The target was a thioesterase from Bacteroidota.

Target sequence: MYTIDLTVRGFHCDMFAHVNNARYLEFLEEARWEWLNTISSVKYFQEKNISFIVVSVHINYRRPAVLNDVLSIVTTPQGTGQRSATVKQEVIRKADGKLIADAEVVFAIIDNHTGKSIVLDDEMKELFTRLPDPSDS

Starting minibinder sequence: DDSDKVPFTIDIRAPDYNGNEIFIKLYRKRGVFILKTFDEDGNILSVSETRDEPIMKELFKEELSKIRGN

Here is the predicted structure of the unmutated complex.
Amino acid sequence: MYTIDLTVRGFHCDMFAHVNNARYLEFLEEARWEWLNTISSVKYFQEKNISFIVVSVHINYRRPAVLNDVLSIVTTPQGTGQRSATVKQEVIRKADGKLIADAEVVFAIIDNHTGKSIVLDDEMKELFTRLPDPSDS
Amino acid sequence: DDSDKVPFTIDIRAPDYNGNEIFIKLYRKRGVFILKTFDEDGNILSVSETRDEPIMKELFKEELSKIRGN
Repeated sequence: MYTIDLTVRGFHCDMFAHVNNARYLEFLEEARWEWLNTISSVKYFQEKNISFIVVSVHINYRRPAVLNDVLSIVTTPQGTGQRSATVKQEVIRKADGKLIADAEVVFAIIDNHTGKSIVLDDEMKELFTRLPDPSDS
Repeated sequence: DDSDKVPFTIDIRAPDYNGNEIFIKLYRKRGVFILKTFDEDGNILSVSETRDEPIMKELFKEELSKIRGN
């Protein structure tokens, strides 16, 4: 599993010590960047002159998180289309294993020169479906 | 012309402060950001539109405050 952990800090929260709901979208984005950096290198994307653009997010808010919760954000490859890739993301409180939020995120690969989406080649499809090394947990 | 732009949408399913399911949708159509909230029955609870992305980000934050647990 591609996972990052973060500790909820005061600056994540509203005045009642609950995580501000906009923060969950930021947590998911950070986890996606860590996933991308794990499966590939910045140099690879720079040399291809491509960018990642989120085209849709479908998110379910299930339970609140509070100050000092440790959240594990798990990113799971879900497959590719002709011009897109999909990941599942889950926000899990480590202390009790409760699901805080979950999402399906679809993103496209953009050619920076044209501004248009590109057809994924076999190399990109392998990267975006690559399973994590079992020993990395 | 938006014909060459990558589509964009955010769909949220969440409980409100009474525990009822609400749905919040943010998308763009012809250069206009549109933010809608509706209930399980499809009744529109709010609608906002603007071409100004910073303004829409603030409206979106305000809409997210309606979700239970915040």

All structures were predicted, and every outcome was computed from their interfaces rather than measured.

## Round 1: F60I+I67N

F60I+I67N ranked lower than the starting design, which remained the current lead. The binder's Phe60 had rested against target Leu25, and its Ile67 against target Asn21 and Tyr61. The variant could not be placed reliably, perhaps because a smaller side chain and a polar one together offered too little hydrophobic surface.

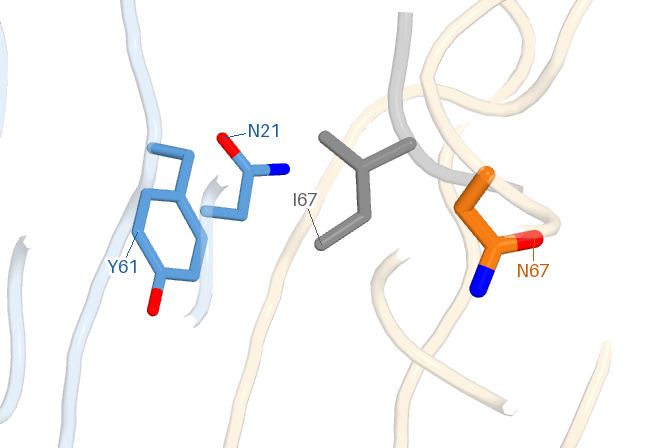
Binder change I67N beside target Asn21 and Tyr61, with the old side chain gray, the new one orange and target residues blue. Throughout, dashed lines are the polar contacts of just the one model drawn; the description keeps to bonds found in a majority of the models.

## Round 2: F8L+E21D+K25Q

With F8L+E21D+K25Q, the modelled interaction became much weaker, and no dependable binding mode emerged. Binder Phe8 had only grazed target Val54 and Val55, while binder Glu21 and Lys25 had no consistent partners on the target, so the contacts did not explain the loss.

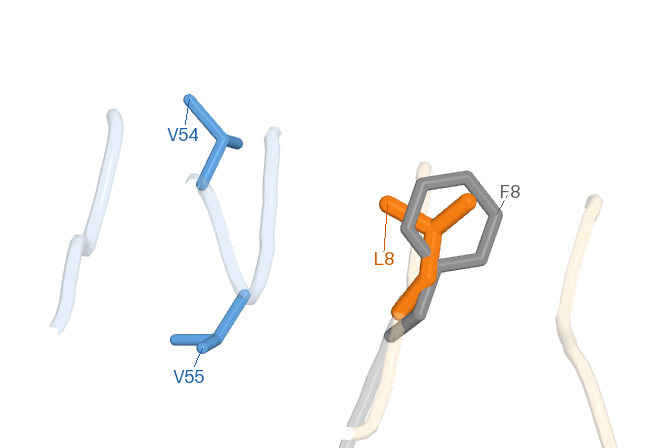
Binder change F8L near target Val54 and Val55.

## Round 3: T9S+D11N+G69N

T9S+D11N+G69N was predicted to stabilize the complex and became the current lead. In the binder's first strand, Ser9 kept the backbone hydrogen bonds to target Val55 and Val57 but lost threonine's packing against target Ser56. Binder Asn11 retained the pairing with target Val57 and Ile59 and added a side-chain hydrogen bond to the Val57 backbone; an amide can donate such a bond, whereas a carboxylate cannot.

Binder Gly69 had scarcely reached the target, but Asn69 hydrogen-bonded to target Asp14 and Asn21 and engaged target His18 through packing and a backbone hydrogen bond. Either asparagine could have contributed to the gain.

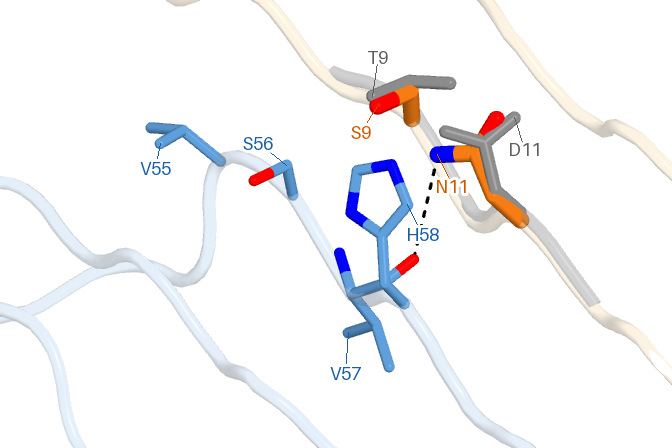
Binder changes D11N and T9S alongside target Val55, Ser56, Val57 and His58.

## Round 4: V6P+R30K

V6P+R30K was predicted to be neutral and was not kept. Proline at binder position 6 lay against target Ile110 as valine had, suggesting that either small nonpolar residue suited this loop. Binder position 30 stayed out of steady contact.

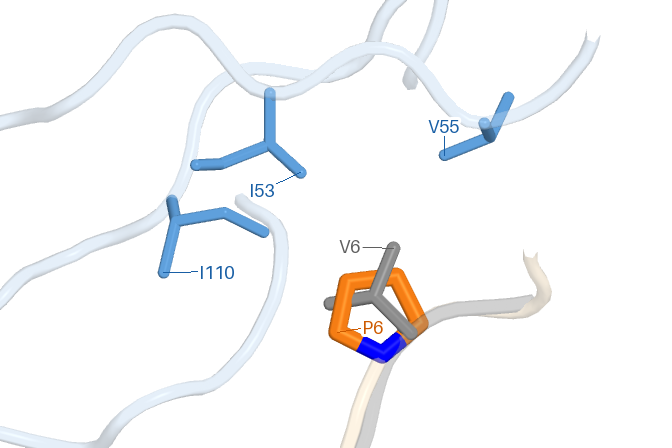
Binder change V6P with target Ile53, Val55 and Ile110.

## Round 5: R13K+N20K

R13K+N20K ranked far below the current lead and left the binder's placement uncertain. Binder Arg13 had bonded to target Ile59 and Tyr61 through backbone atoms that lysine shares, and binder Asn20 had made no lasting contact. The contacts therefore offered no clear cause.

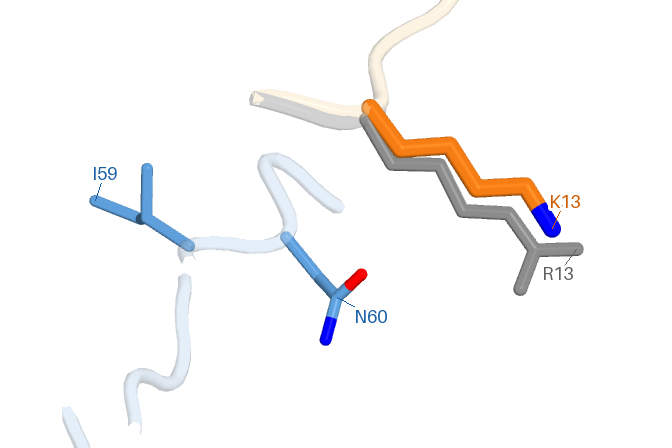
Binder change R13K, overlaid on the earlier pose, near target Ile59 and Asn60.

## Round 6: F8L+S9L+A14L

F8L+S9L+A14L was predicted to be strongly deleterious. All three changes fell in the binder's pairing strand, where Ser9 had bonded to target Val55 and Val57 and Ala14 had touched target Tyr61. Extra bulk may have disturbed the pairing, although no reliable complex was obtained to show this.

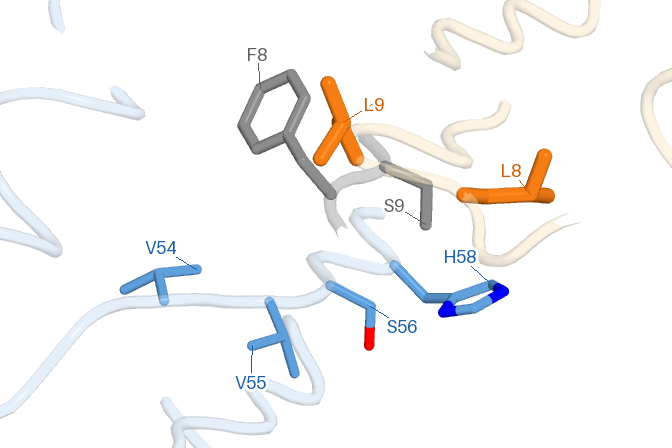
Binder changes S9L and F8L, overlaid on the earlier pose, with target Val54, Val55, Ser56 and His58.

## Round 7: S3E+I12A

The modelled interaction weakened sharply with S3E+I12A. Binder Ile12 had nestled against target Ile59 and Tyr61, whereas binder Ser3 had no regular partner. Alanine removed most of that hydrophobic side chain, but the variant's position was unresolved and neither change could be singled out.

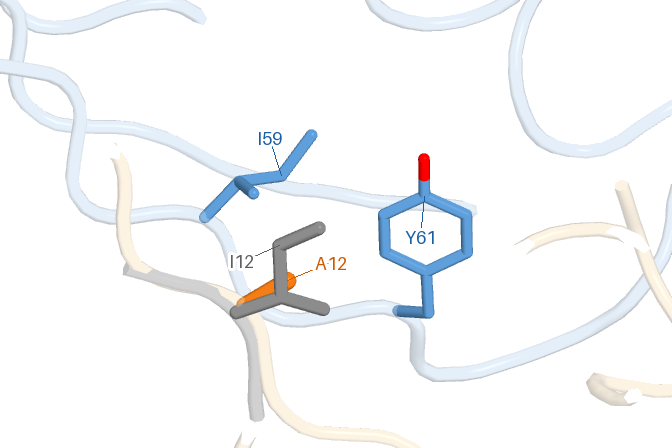
Binder change I12A, overlaid on the earlier pose, beside target Ile59 and Tyr61.

## Round 8: I10M+A14L

I10M+A14L ranked much worse and gave no trustworthy complex. Binder Ile10 had leaned on target Val57, and binder Ala14 on target Tyr61. Methionine lacks the β-branching that favors strands, and a second loss involving Leu14 suggested limited room at that position; either effect was plausible.

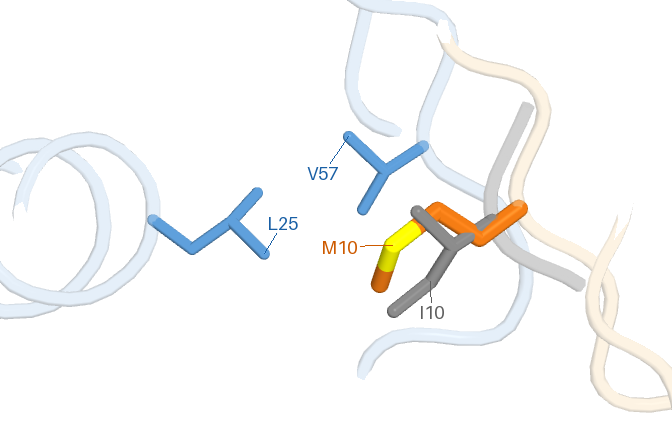
Binder change I10M, overlaid on the earlier pose, near target Leu25 and Val57.

## Round 9: S9R+I10T+F60H

S9R+I10T+F60H was predicted to destabilize the complex severely, leaving no well-defined arrangement. Binder Ile10 and Phe60 had covered target Val57 and Leu25, respectively, and more polar replacements probably suited these hydrophobic partners poorly. The long, charged arginine in the pairing strand may also have interfered.

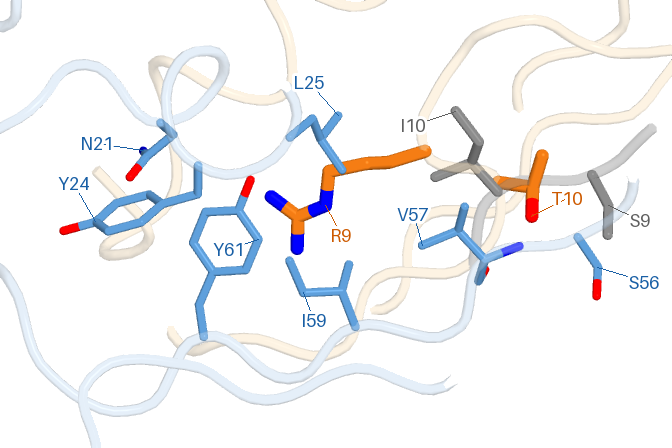
Binder changes S9R and I10T, overlaid on the earlier pose, among target residues including Leu25, Ser56, Val57 and Ile59.

## Round 10: D2M+V6P+N11H

D2M+V6P+N11H ranked about level with the current lead and was set aside. Binder Met2 made no steady contact, and binder Pro6 again met target Ile110. The binder's His11 preserved the backbone pairing and the packing against target His58 but lost the side-chain bond to target Val57, suggesting that this bond was dispensable here.

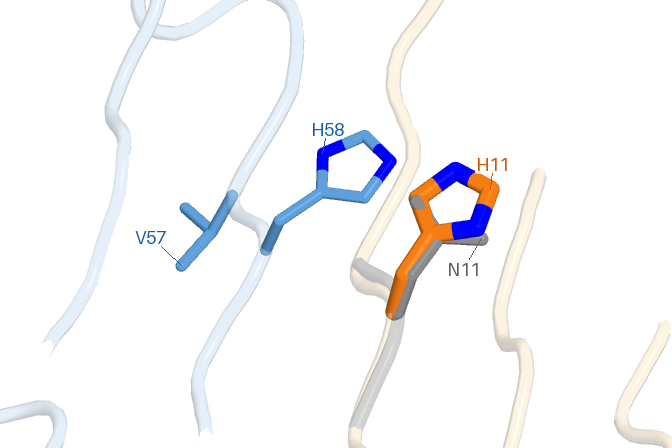
Binder change N11H beside target Val57 and His58.

## Round 11: R13H+N70D

A much weaker modelled interaction followed R13H+N70D, and the binder could not be positioned with confidence. Its Arg13 had paired with target Ile59 and Tyr61, while its Asn70 had only brushed target His18 and Pro64. Disturbed pairing was possible, but the contacts did not establish it.

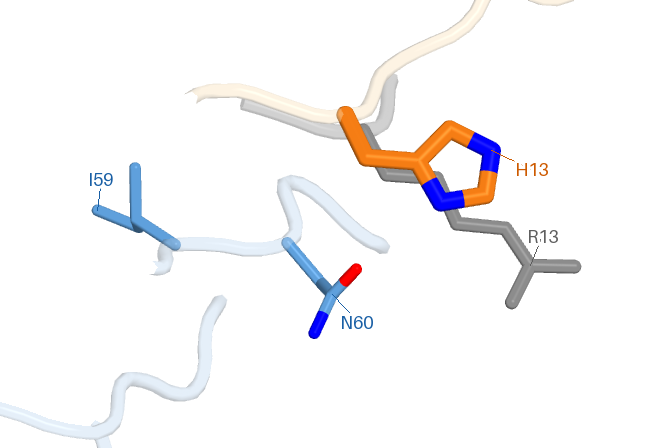
Binder change R13H near target Ile59 and Asn60.

## Round 12: I34V+V47E

I34V+V47E ranked higher and was carried forward. Neither position, in the binder's third and fourth strands, touched the target consistently before or after. The contacts thus left the gain unexplained, though an effect on the binder's own sheet was conceivable.

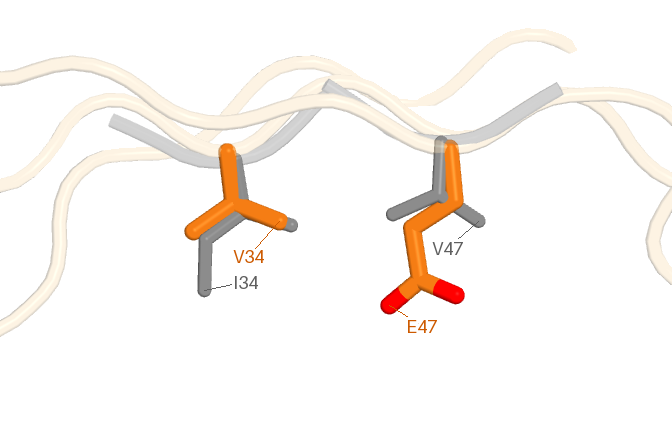
Binder changes I34V and V47E, with no target residue close enough to draw.

## Round 13: F8L+R68V+N70Q

F8L+R68V+N70Q was predicted to be highly deleterious. Locally, little differed: binder Leu8 still skimmed target Val54 and Val55, binder Val68 had no steady partner, and binder Gln70 lost only a faint contact with target His18. Elsewhere, binder Pro7 lost its packing against target Val55, and binder Asn11 its side-chain bond to target Val57. All three variants containing F8L had fared badly, suggesting that Phe8 helped to position the strand, although it was never changed alone.

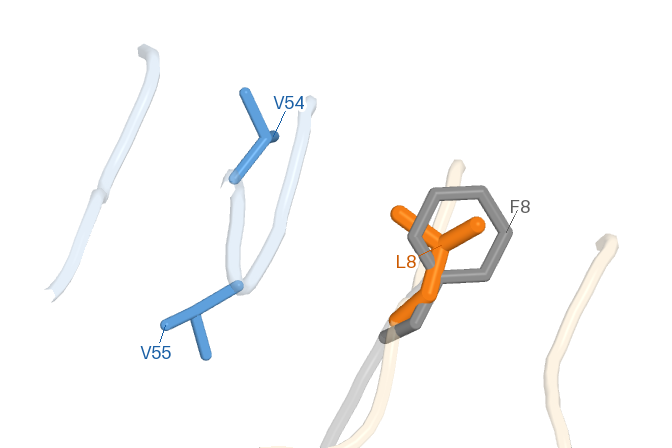
Binder change F8L beside target Val54 and Val55.

## Round 14: I12A+N20K+K57R

I12A+N20K+K57R ranked below the current lead. Binder Ala12 hardly reached target Ile59 and Tyr61, and the other two changed residues made no stable contact. The binder's Lys61 and Leu64 gained packing against target Ala22 and Tyr61, respectively. These gains may have been outweighed by the loss of three contacts: binder Pro7 with target Val55, the binder Asn11 side chain with the target Val57 backbone, and binder Ile67 with target Asn21.

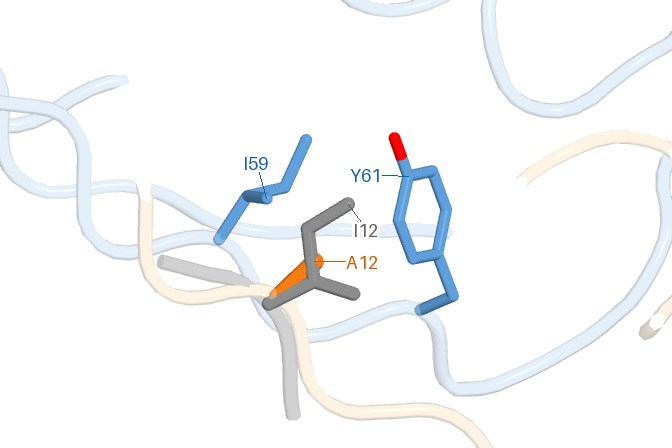
Binder change I12A with target Ile59 and Tyr61.

## Round 15: S9D+N11S+I12L

Marked destabilization was predicted for S9D+N11S+I12L, with no convincing placement. The original binder residues had lain along the target strand from Val55 to Tyr61. Aspartate is a poor strand former, serine offers less surface to target His58, and leucine branches differently from isoleucine, so any of them might have impaired the fit.

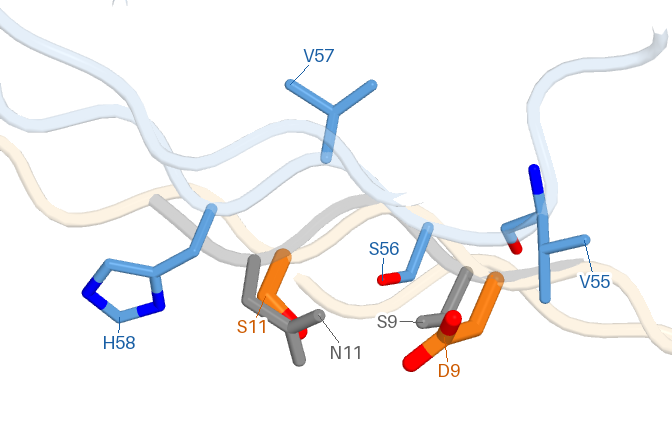
Binder changes N11S and S9D alongside target Val55, Ser56, Val57 and His58.

## Round 16: I12A+R13K+A14G

I12A+R13K+A14G strengthened the modelled interaction and became the current lead. Binder Ala12 packed against target Tyr61 but no longer Ile59, while binder Gly14 only grazed that tyrosine. Binder Lys13 kept the backbone pairing and added contact with target Asn60. The binder's Leu64 also reached target Tyr61, although its Ile67 and Asn69 lost packing against target Asn21 and His18, respectively.

Shrinking positions 12 and 14 together may have let the binder's helix settle against the tyrosine. I12A and R13K had both appeared in lower-ranked variants, so their value apparently depended on the accompanying changes.

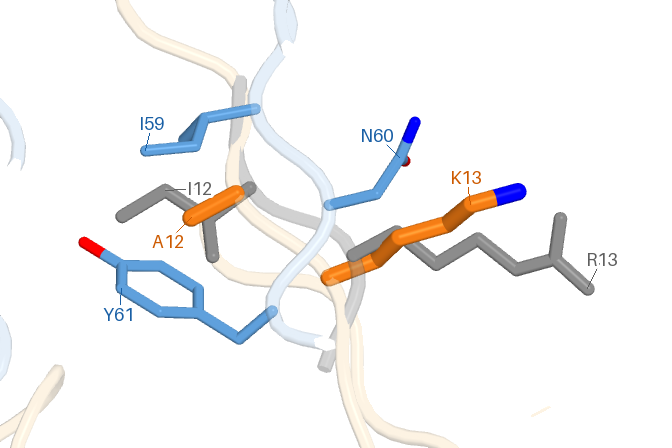
Binder changes R13K and I12A with target Ile59, Asn60 and Tyr61.

## Round 17: F8P+A12L+N69K

F8P+A12L+N69K ranked far lower and yielded no reliable binding mode. Proline may have distorted the binder's strand, and leucine may have crowded target Tyr61 where alanine had fitted. Lysine might also have failed to reproduce the hydrogen bonds from binder Asn69 to target Asp14 and the target Val19 backbone.

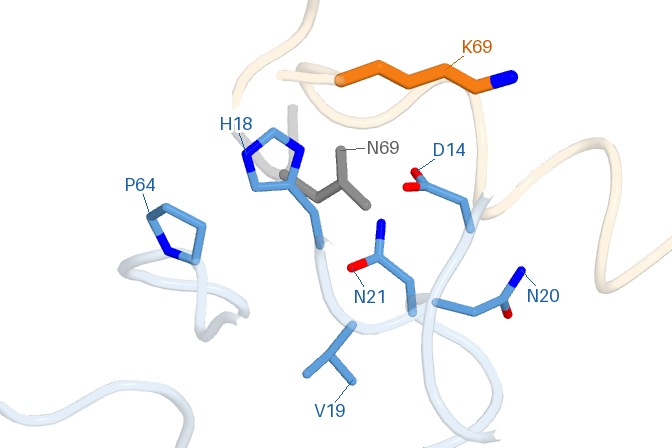
Binder change N69K, overlaid on the earlier pose, near target residues including Asp14, His18, Val19 and Asn21.

## The final design and the target's preferences

The best design came from round 16 and ranked far above the start, carrying T9S+D11N+I12A+R13K+A14G+I34V+V47E+G69N.

Final sequence: DDSDKVPFSINAKGPDYNGNEIFIKLYRKRGVFVLKTFDEDGNILSESETRDEPIMKELFKEELSKIRNN

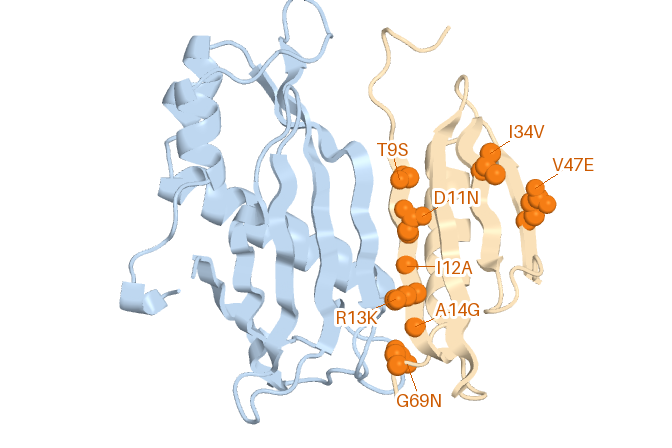
The final complex, with the target pale blue, the binder pale orange and side chains differing from the start as orange spheres.

The predictions favored a binder strand paired along the target's Val55–Tyr61 segment, held in the confidently modelled final interface by the backbones of binder Ser9, Asn11 and Lys13. The preferred strand had phenylalanine at position 8, a small polar residue at 9, isoleucine at 10 against target Val57, and asparagine or possibly histidine at 11 against target His58. Near target Asn60 and Tyr61, binder Ala12, Lys13 and Gly14 were favored as a set.

Hydrophobic binder residues flanked this strand: Val6 and Pro7 met target Ile110 and Val55, Phe60 covered target Leu25, and Leu64 and Ile67 lay against target Tyr61 while their backbones bonded to target Asn21. At the ends, binder Asp4 formed a salt bridge with target Lys116, and the amide of binder Asn69 bonded to target Asp14 and Val19.

The predictions disfavored variants with leucine or proline at binder position 8, bulky or charged residues at 9, leucine at 12 or 14, or replacements for Ile10, Phe60 or Ile67. Because every round combined changes, each of these preferences remained an inference.